Substitutions in a nanobody against a fungal lipocalin-like protein

The target is a lipocalin/cytosolic fatty-acid binding domain-containing protein from Dothideomycetes: MRVTSTVLALSSVASSLILPRQASVSNSSTPNVAAAQYDGKCFYPVPDTKFDLEAYLGTWYQVAGTPFGPTAGARCVSANYSLNGNGTVRVVNSATVGSRPIDIIGTATPVDSVYGAGGAFVVNFPGASSMSECPGPNYIVQDYAVEWAIVQTQNWNTLYILCRERQPAPASIDAWIDRAVAFGSDASAIQKFNQTGCDGN

The starting binder is a 118-residue nanobody: QVQLQESGGGLVQAGGSLRLSCAASGTNYDFGVMGWYRQAPGKERELVAGITYGGSAYYADSVKSRFTISRDNAKNTVYLQMNSLKPEDTAVYYCAAVLAIIIEIYYWGQGTQVTVSS

The predicted pose of the binder on its target:
Amino acid sequence: MRVTSTVLALSSVASSLILPRQASVSNSSTPNVAAAQYDGKCFYPVPDTKFDLEAYLGTWYQVAGTPFGPTAGARCVSANYSLNGNGTVRVVNSATVGSRPIDIIGTATPVDSVYGAGGAFVVNFPGASSMSECPGPNYIVQDYAVEWAIVQTQNWNTLYILCRERQPAPASIDAWIDRAVAFGSDASAIQKFNQTGCDGN
Amino acid sequence: QVQLQESGGGLVQAGGSLRLSCAASGTNYDFGVMGWYRQAPGKERELVAGITYGGSAYYADSVKSRFTISRDNAKNTVYLQMNSLKPEDTAVYYCAAVLAIIIEIYYWGQGTQVTVSS
């Protein structure tokens, strides 16, 4: 049983196990671990092999994911990605926490190709610290399309399901959650995020 | 720059009590979650308690009923009241303040030592 620094869920971790996920891939004997890169410290989901950064830029809204806290009151969660002049990505993450809007600005830096052919980044914010010993990426686009993205972190610790629209059809969100579970995310840890009442988006 | 400043650690006899405090400064925004982690020698850092901006608290099983977390949002400060301390509570206690805006963003204190003698 592993407690990660990113999860503030119940103090007990569900240690159920279970049958292998039915595979959208023909056969799997590893129920919660899809293809991963191990770097001697941590396991990293394999990113989408056809990742196109220019297509990925712009605004994304978080519609589901693993909370550390939906109880934290964050709503209207979004990100905007644009290119810096040095090959890194400018990251502006926005939300309403309590009654206050907040923007935080950071940088996504591409990682060594050993972690994949693109779609894997280290995202940093000034003044933030990590106590993780994982040396590799903390932002991994496992799969995406024009309208949606499934983003995972090392060891499958945290999931972000992003959409180009704030309020897609509920059935679409359910389908993206199911897809993330097929890629190894824990279904019991996934919650929907509040995108209502977000003026000006 | 966000800074977290812990206080209140020290040496105490088993069965005793301590109260930890952690004040966040260097920001004009609120954290959705503040909390405490601890790390004993030779062990990984583990969650002790967390509390949301709205006051919803939760605890590791090992400390439930003995520890109480609270926060004062006006002072941007989180507290951990530790009662009925046991030798296995000996650790460095770290304050954390967390934003979850797509990426989970952690700010950490420097840690304060708690030692419970038997």

The site combines target strands, carrying Asn93, Val123, Tyr139 and Tyr160, with loops carrying Phe68, Val77, Phe125 and Met131. The nanobody meets it mainly through its largely hydrophobic CDR3 loop. Numbering is sequential along each chain, with no antibody scheme applied. Structures and outcomes alike are computed predictions, and none is a laboratory measurement. Each variant is built on the working design, the best so far, and compared with it.

With tryptophan in place of Ile103, histidine in place of Glu104 and methionine in place of Ile105, predicted affinity decreases. These CDR3 residues originally cover the target's Val123, Phe125, Tyr139, Tyr160 and Phe68. The variant has no reliable placement, so crowding by tryptophan is only one possible cause.

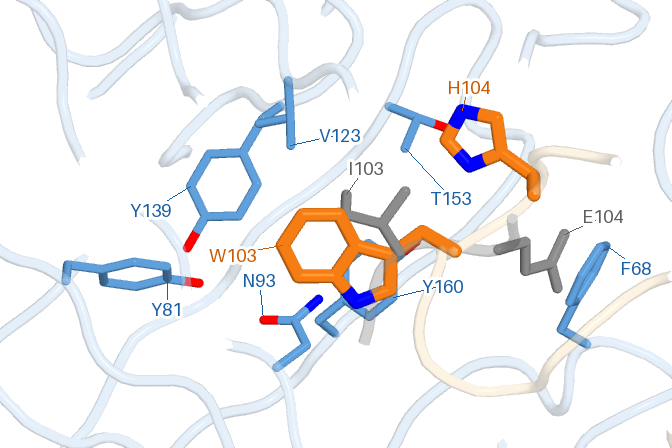
Tryptophan at 103 and histidine at 104 near target Phe68, Tyr139 and Tyr160, with old side chains gray, new ones orange and target residues blue. Throughout, dashed lines are the polar contacts of just the one model drawn; the discussion ignores those that don't recur across predictions.

Aspartate in place of Ser56 in CDR2 and leucine in place of Val98 in CDR3 give a predicted gain. Position 56 makes no lasting contact before or after, and leucine gives up valine's contact with target Phe68. The nanobody shifts, and its Ile103 leaves target Tyr160. These contacts do not explain the gain, but both substitutions join the working design.

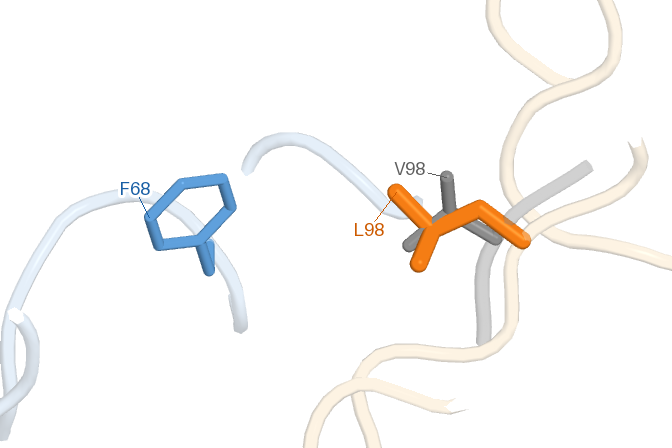
Leucine in place of Val98, with target Phe68.

Phenylalanine in place of Ile103 and arginine in place of Tyr107 are predicted to weaken binding sharply. In CDR3, the isoleucine sits against target Val123, Phe125 and Tyr139, while the tyrosine rests on target Gly127 and Ala128. No convincing complex emerges. The ring may be too bulky, or arginine may cover that small, uncharged patch poorly.

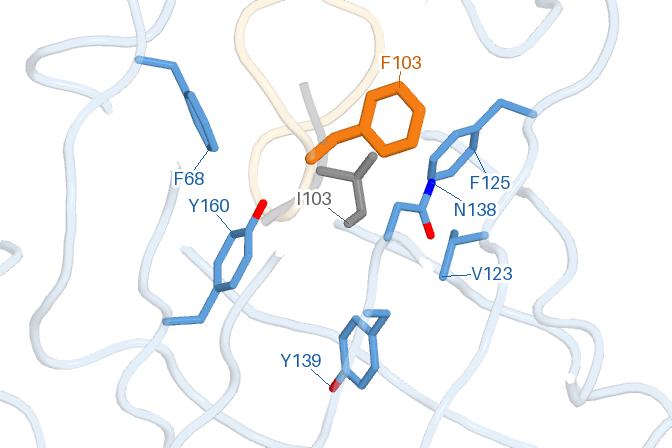
Phenylalanine in place of Ile103, with target Val123, Phe125 and Tyr139.

Leucine in place of Ile101 and valine in place of Ile102 leave predicted binding essentially unchanged. Leucine keeps a backbone hydrogen bond to target Asn93 but touches less around it. Valine keeps the bond to target Tyr160, trading target Val77, Ser78 and Ala79 for Asn93. Binder residues 103 and 104 gain contacts with Tyr160, perhaps compensating. The working design stays as it is.

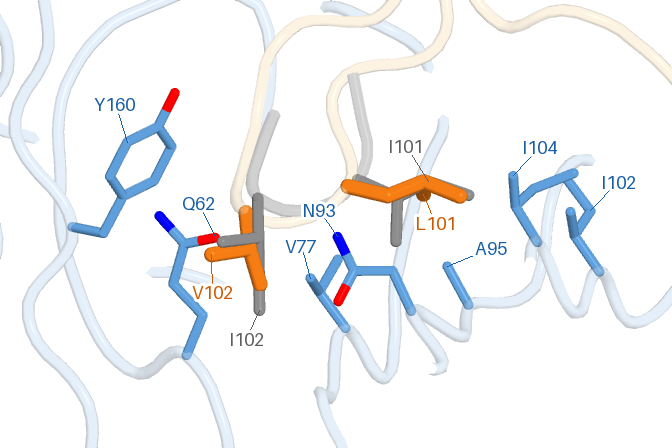
Leucine at 101 and valine at 102, with target Val77, Asn93 and Tyr160.

A large predicted loss follows from phenylalanine in place of Tyr29, serine in place of Ile103 and isoleucine in place of Tyr107. The CDR1 tyrosine had leaned on the target's Ile102 and Ile104, and the model now cannot place the nanobody with confidence. Small, polar serine seems ill suited to target Val123 and Phe125, though either tyrosine change could contribute.

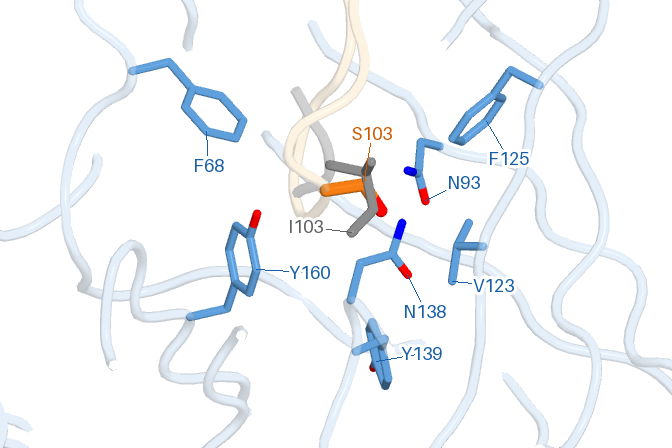
Serine in place of Ile103, with target Val123, Phe125 and Tyr139.

With leucine in place of Ile101 and valine in place of Ile103, predicted binding is stronger. Valine retains target Val123, Phe125 and Tyr139 and adds a backbone hydrogen bond to target Tyr160. The binder's Ile102 switches its own backbone bond from Tyr160 to target Asn93 and reaches target Leu162, while leucine touches only Asn93. A shorter hydrophobic side chain at 103 may let the loop settle differently. Both substitutions are kept.

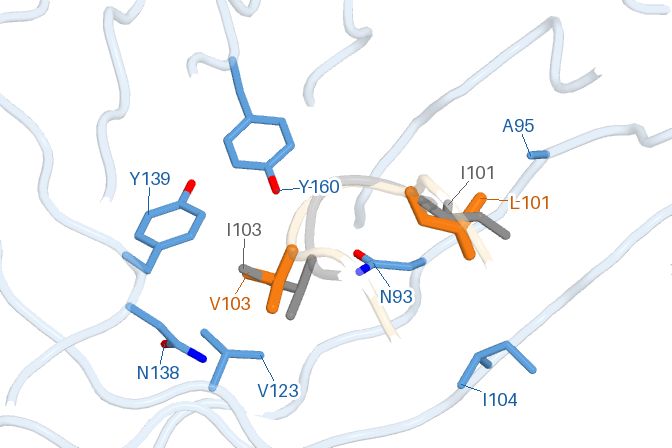
Valine at 103 and leucine at 101, with target Asn93, Val123, Tyr139 and Tyr160.

Proline in place of Ile102 and asparagine in place of Tyr106 are expected to hurt considerably. The isoleucine had touched target Gln62, Val77, Ser78, Tyr139, Tyr160 and Leu162. Proline covers less and, having no backbone NH, may be unable to sustain the lost hydrogen bond to target Asn93. Further along CDR3, asparagine keeps the backbone pairing with target Ser129 but loses Met131. The nanobody also moves, and its Val103 loses the bond to Tyr160.

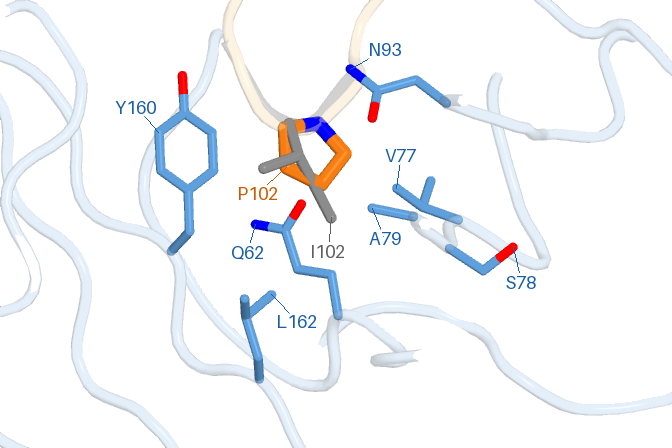
Proline in place of Ile102, with target Val77, Asn93 and Tyr160.

Predicted affinity decreases steeply with isoleucine in place of Tyr29 and lysine in place of both Tyr106 and Tyr107. This removes rings that lay against the target's Ile102, Ile104, Met131, Gly127 and Ala128, and no dependable binding position remains. Flexible, charged lysines probably make poor substitutes on such nonpolar surfaces.

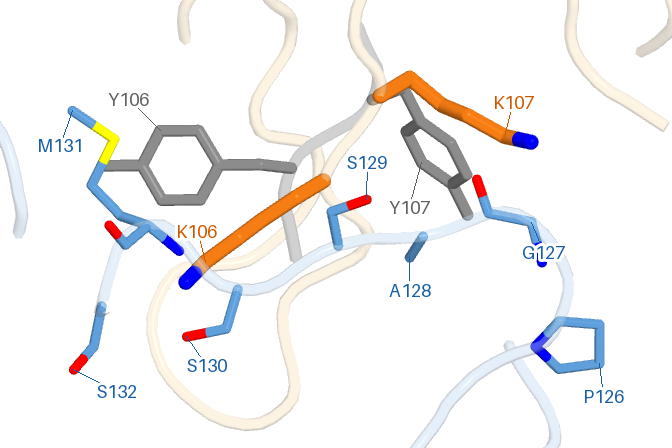
Lysines at 106 and 107, laid onto the earlier design's pose, with target Gly127 through Met131.

Proline in place of Leu99 and phenylalanine in place of Tyr106 make predicted binding much weaker. Phenylalanine preserves tyrosine's contacts with target Ser129 and Met131, whereas proline holds only target Ile104 and lets go of target Ile102. The nanobody shifts, and its own Ile102 loses target Asn93 and Leu162. Distortion of CDR3 by proline is the likelier explanation, though untested alone.

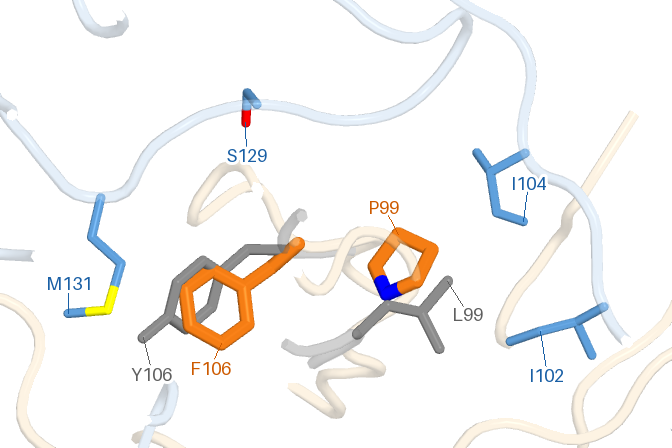
Proline at 99 and phenylalanine at 106, with target Ile102, Ile104, Ser129 and Met131.

Tryptophan in place of Ile102 and aspartate in place of Glu104 bring a large predicted loss. Glutamate had touched target Thr158 and bonded through its backbone to target Tyr160, but the variant's placement is too uncertain to follow such contacts. Tryptophan may overfill the closely surrounded space that isoleucine occupies.

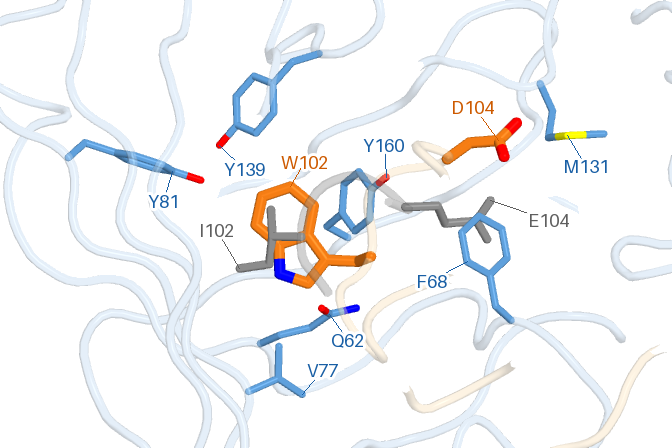
Tryptophan at 102 and aspartate at 104, with target Phe68, Val77 and Tyr160.

With arginine in place of Tyr53 and threonine in place of Ile102, predicted affinity falls a long way. The CDR2 tyrosine had covered target Val97 and Gly98, and the isoleucine lay among target Val77, Tyr160 and Leu162. No trustworthy complex results, perhaps because both substitutions bring polar groups to largely hydrophobic surfaces.

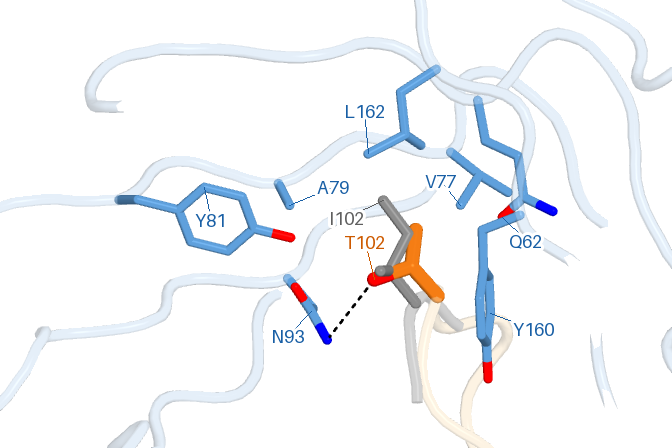
Threonine in place of Ile102, with target Val77, Tyr160 and Leu162.

Asparagine in place of Asp30 and valine in place of Ile102 are predicted to weaken binding greatly. Neutral asparagine cannot form the CDR1 aspartate's salt bridge with target Arg100, and the nanobody's position becomes uncertain. Valine at 102 was tolerated earlier, when 103 was still isoleucine, so the cause could be the lost charge or having two shortened side chains in a row.

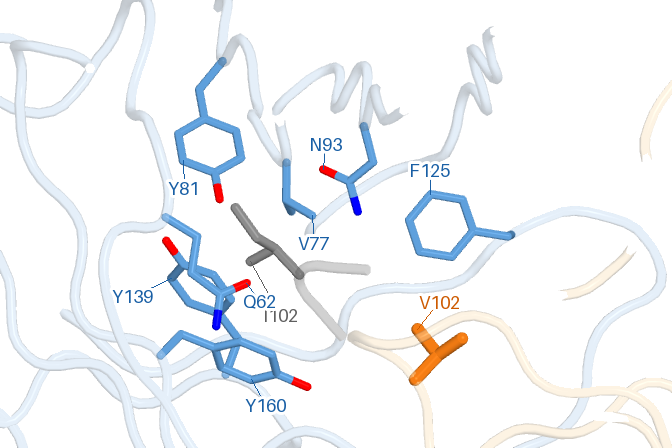
Valine in place of Ile102, laid onto the earlier design's pose, with target Val77, Asn93 and Tyr160.

Tyrosine in place of Phe31, histidine in place of Tyr53 and tyrosine in place of Leu101 lower predicted affinity by a wide margin. Position 31 in CDR1 only grazes target Val97 either way, and histidine retains little of the old packing there. Tyr101 leaves target Asn93 for Thr71, Ala74, Val77, Ala95 and Val97, but the nanobody shifts, its Ile102 losing target Leu162 and its Val103 losing target Tyr139. The new contacts may come at the expense of more valuable ones.

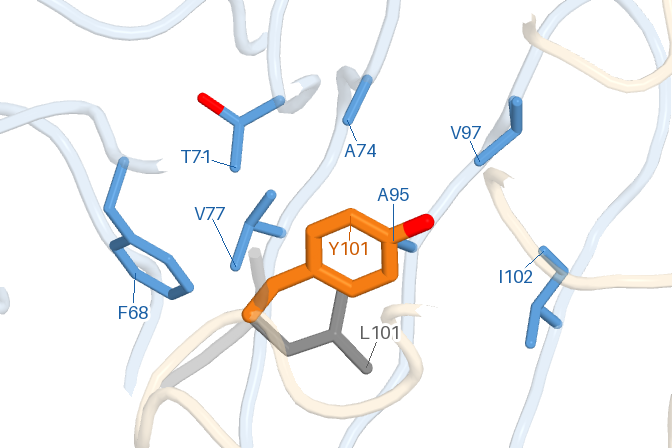
Tyrosine in place of Leu101, with target Thr71, Ala74, Val77, Ala95 and Val97.

Predicted binding is far weaker with isoleucine in place of Gly32, tyrosine in place of Ile102 and phenylalanine in place of Ile105. The CDR1 glycine had only brushed the target, while the binder's Ile105 lay against target Ile104 and Phe125. All three side chains grow, so crowding is plausible, but there is no reliable complex in which to check.

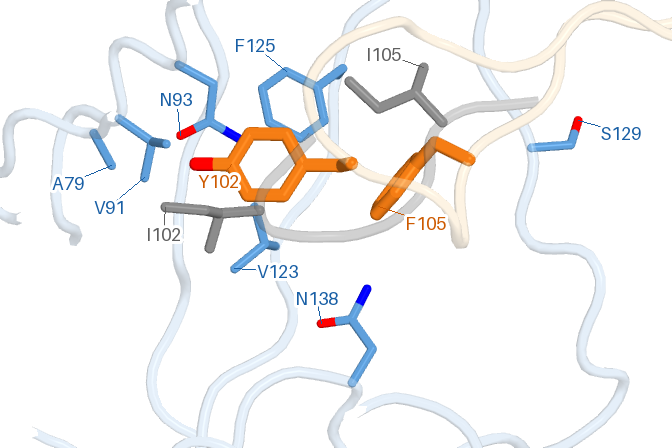
Tyrosine at 102 and phenylalanine at 105, laid onto the earlier design's pose, with target Asn93, Val123 and Phe125.

Proline in place of Asp30 and lysine in place of Tyr107 are expected to hurt badly. They remove the charge paired with target Arg100 and the ring on target Gly127 and Ala128, and the model finds no settled arrangement. Either removal could matter, as could proline's constraint on CDR1.

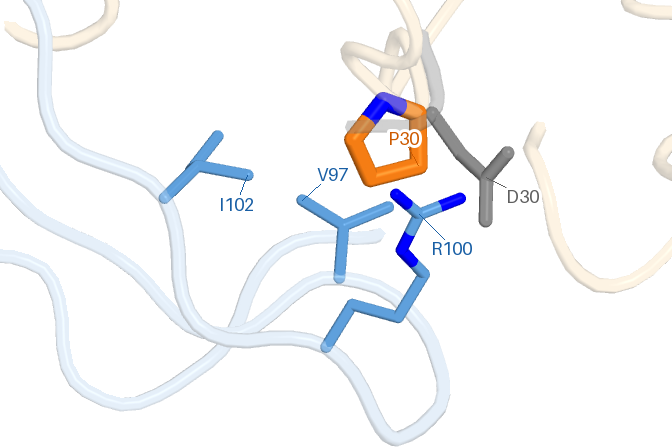
Proline in place of Asp30, with target Val97, Arg100 and Ile102.

With glutamate in place of Gly54 and valine in place of Leu98, predicted affinity increases. Glutamate brings this CDR2 position into light contact with target Thr71 and Gly73, and the binder's Asp30 gains target Val97. Leucine had by now come to rest on target Phe68, while the restored valine makes no lasting contact. These small changes hardly explain the gain. Both substitutions are carried forward.

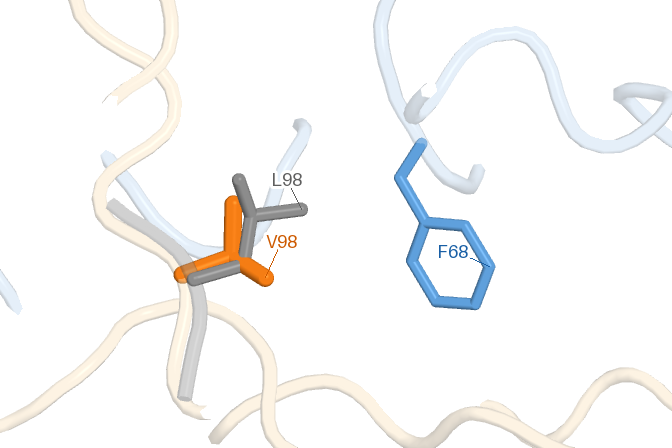
Valine in place of Leu98, with target Phe68.

Aspartate in place of Gly32, serine in place of Thr52 and tryptophan in place of Glu104 are predicted to strengthen binding. Tryptophan keeps the backbone bond to target Tyr160 and spreads over target Thr66, Pro67, Phe68, Thr158 and Tyr160, a surface that seems suited to a broad ring. Aspartate, where glycine made only glancing contact, hydrogen bonds to the backbone of target Ala74. Position 52 in CDR2 stays peripheral. The gain comes despite the binder's Asp30 losing its salt bridge, and all three substitutions enter the working design, sharing the credit.

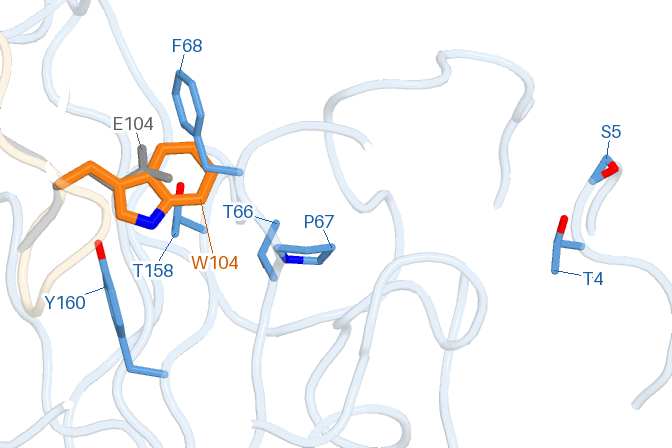
Tryptophan in place of Glu104, with target Thr66, Pro67, Phe68, Thr158 and Tyr160.

Phenylalanine in place of Tyr29 and glycine in place of Tyr106 produce a large predicted loss. Phenylalanine still touches the target's Ile102 and Ile104. Glycine keeps the backbone pairing with target Ser129 but cannot cover target Phe68 and Met131, and the binder's Tyr37 loses Met131 too. The Asp30 salt bridge returns without rescuing the variant. The missing ring at 106 seems the likelier cause.

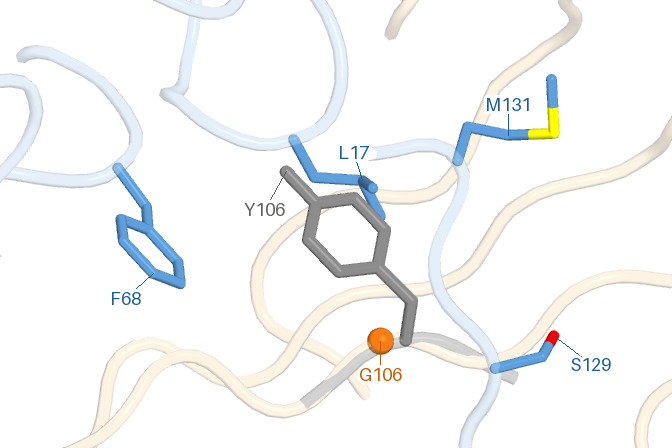
Glycine in place of Tyr106, with target Phe68, Ser129 and Met131.

The best design overall, with much stronger predicted binding than the start and a confidently modelled interface, is: QVQLQESGGGLVQAGGSLRLSCAASGTNYDFDVMGWYRQAPGKERELVAGISYEGDAYYADSVKSRFTISRDNAKNTVYLQMNSLKPEDTAVYYCAAVLALIVWIYYWGQGTQVTVSS

Its new residues are Asp32, Ser52, Glu54, Asp56, Leu101, Val103 and Trp104, with position 98 back at valine.

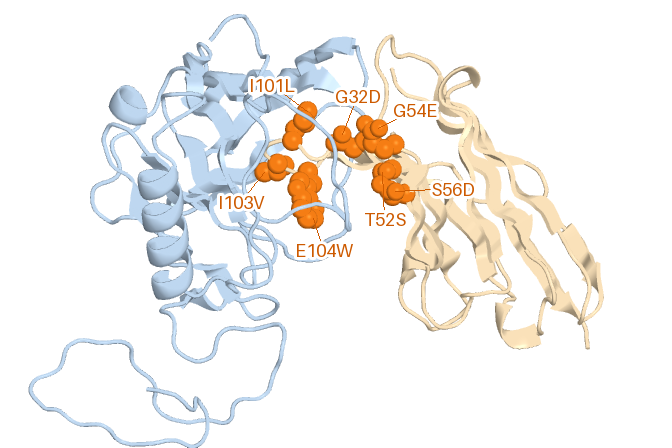
The whole final complex, with the target pale blue, the binder pale orange and side chains that differ from the start as orange spheres.

The predictions favor a hydrophobic CDR3 whose backbone hydrogen bonds to target Asn93, Tyr160 and Ser129. Medium aliphatic side chains suit binder positions 99, 101, 102 and 105, with isoleucine at 102 against target Val77, Tyr139 and Tyr160. Compact valine suits 103 beside target Val123, and a broad aromatic suits 104 by target Pro67 and Phe68. The predictions also favor keeping tyrosines at binder positions 29, 53, 106 and 107, along with an aspartate at 32 that reaches the backbone of target Ala74.

They argue against rings at 101 through 103, polar residues at 102 or 103, proline at 99 or 102, and replacing the tyrosines at 106 and 107 with charged or small residues. Since every variant combines substitutions, these preferences for single positions remain inferences.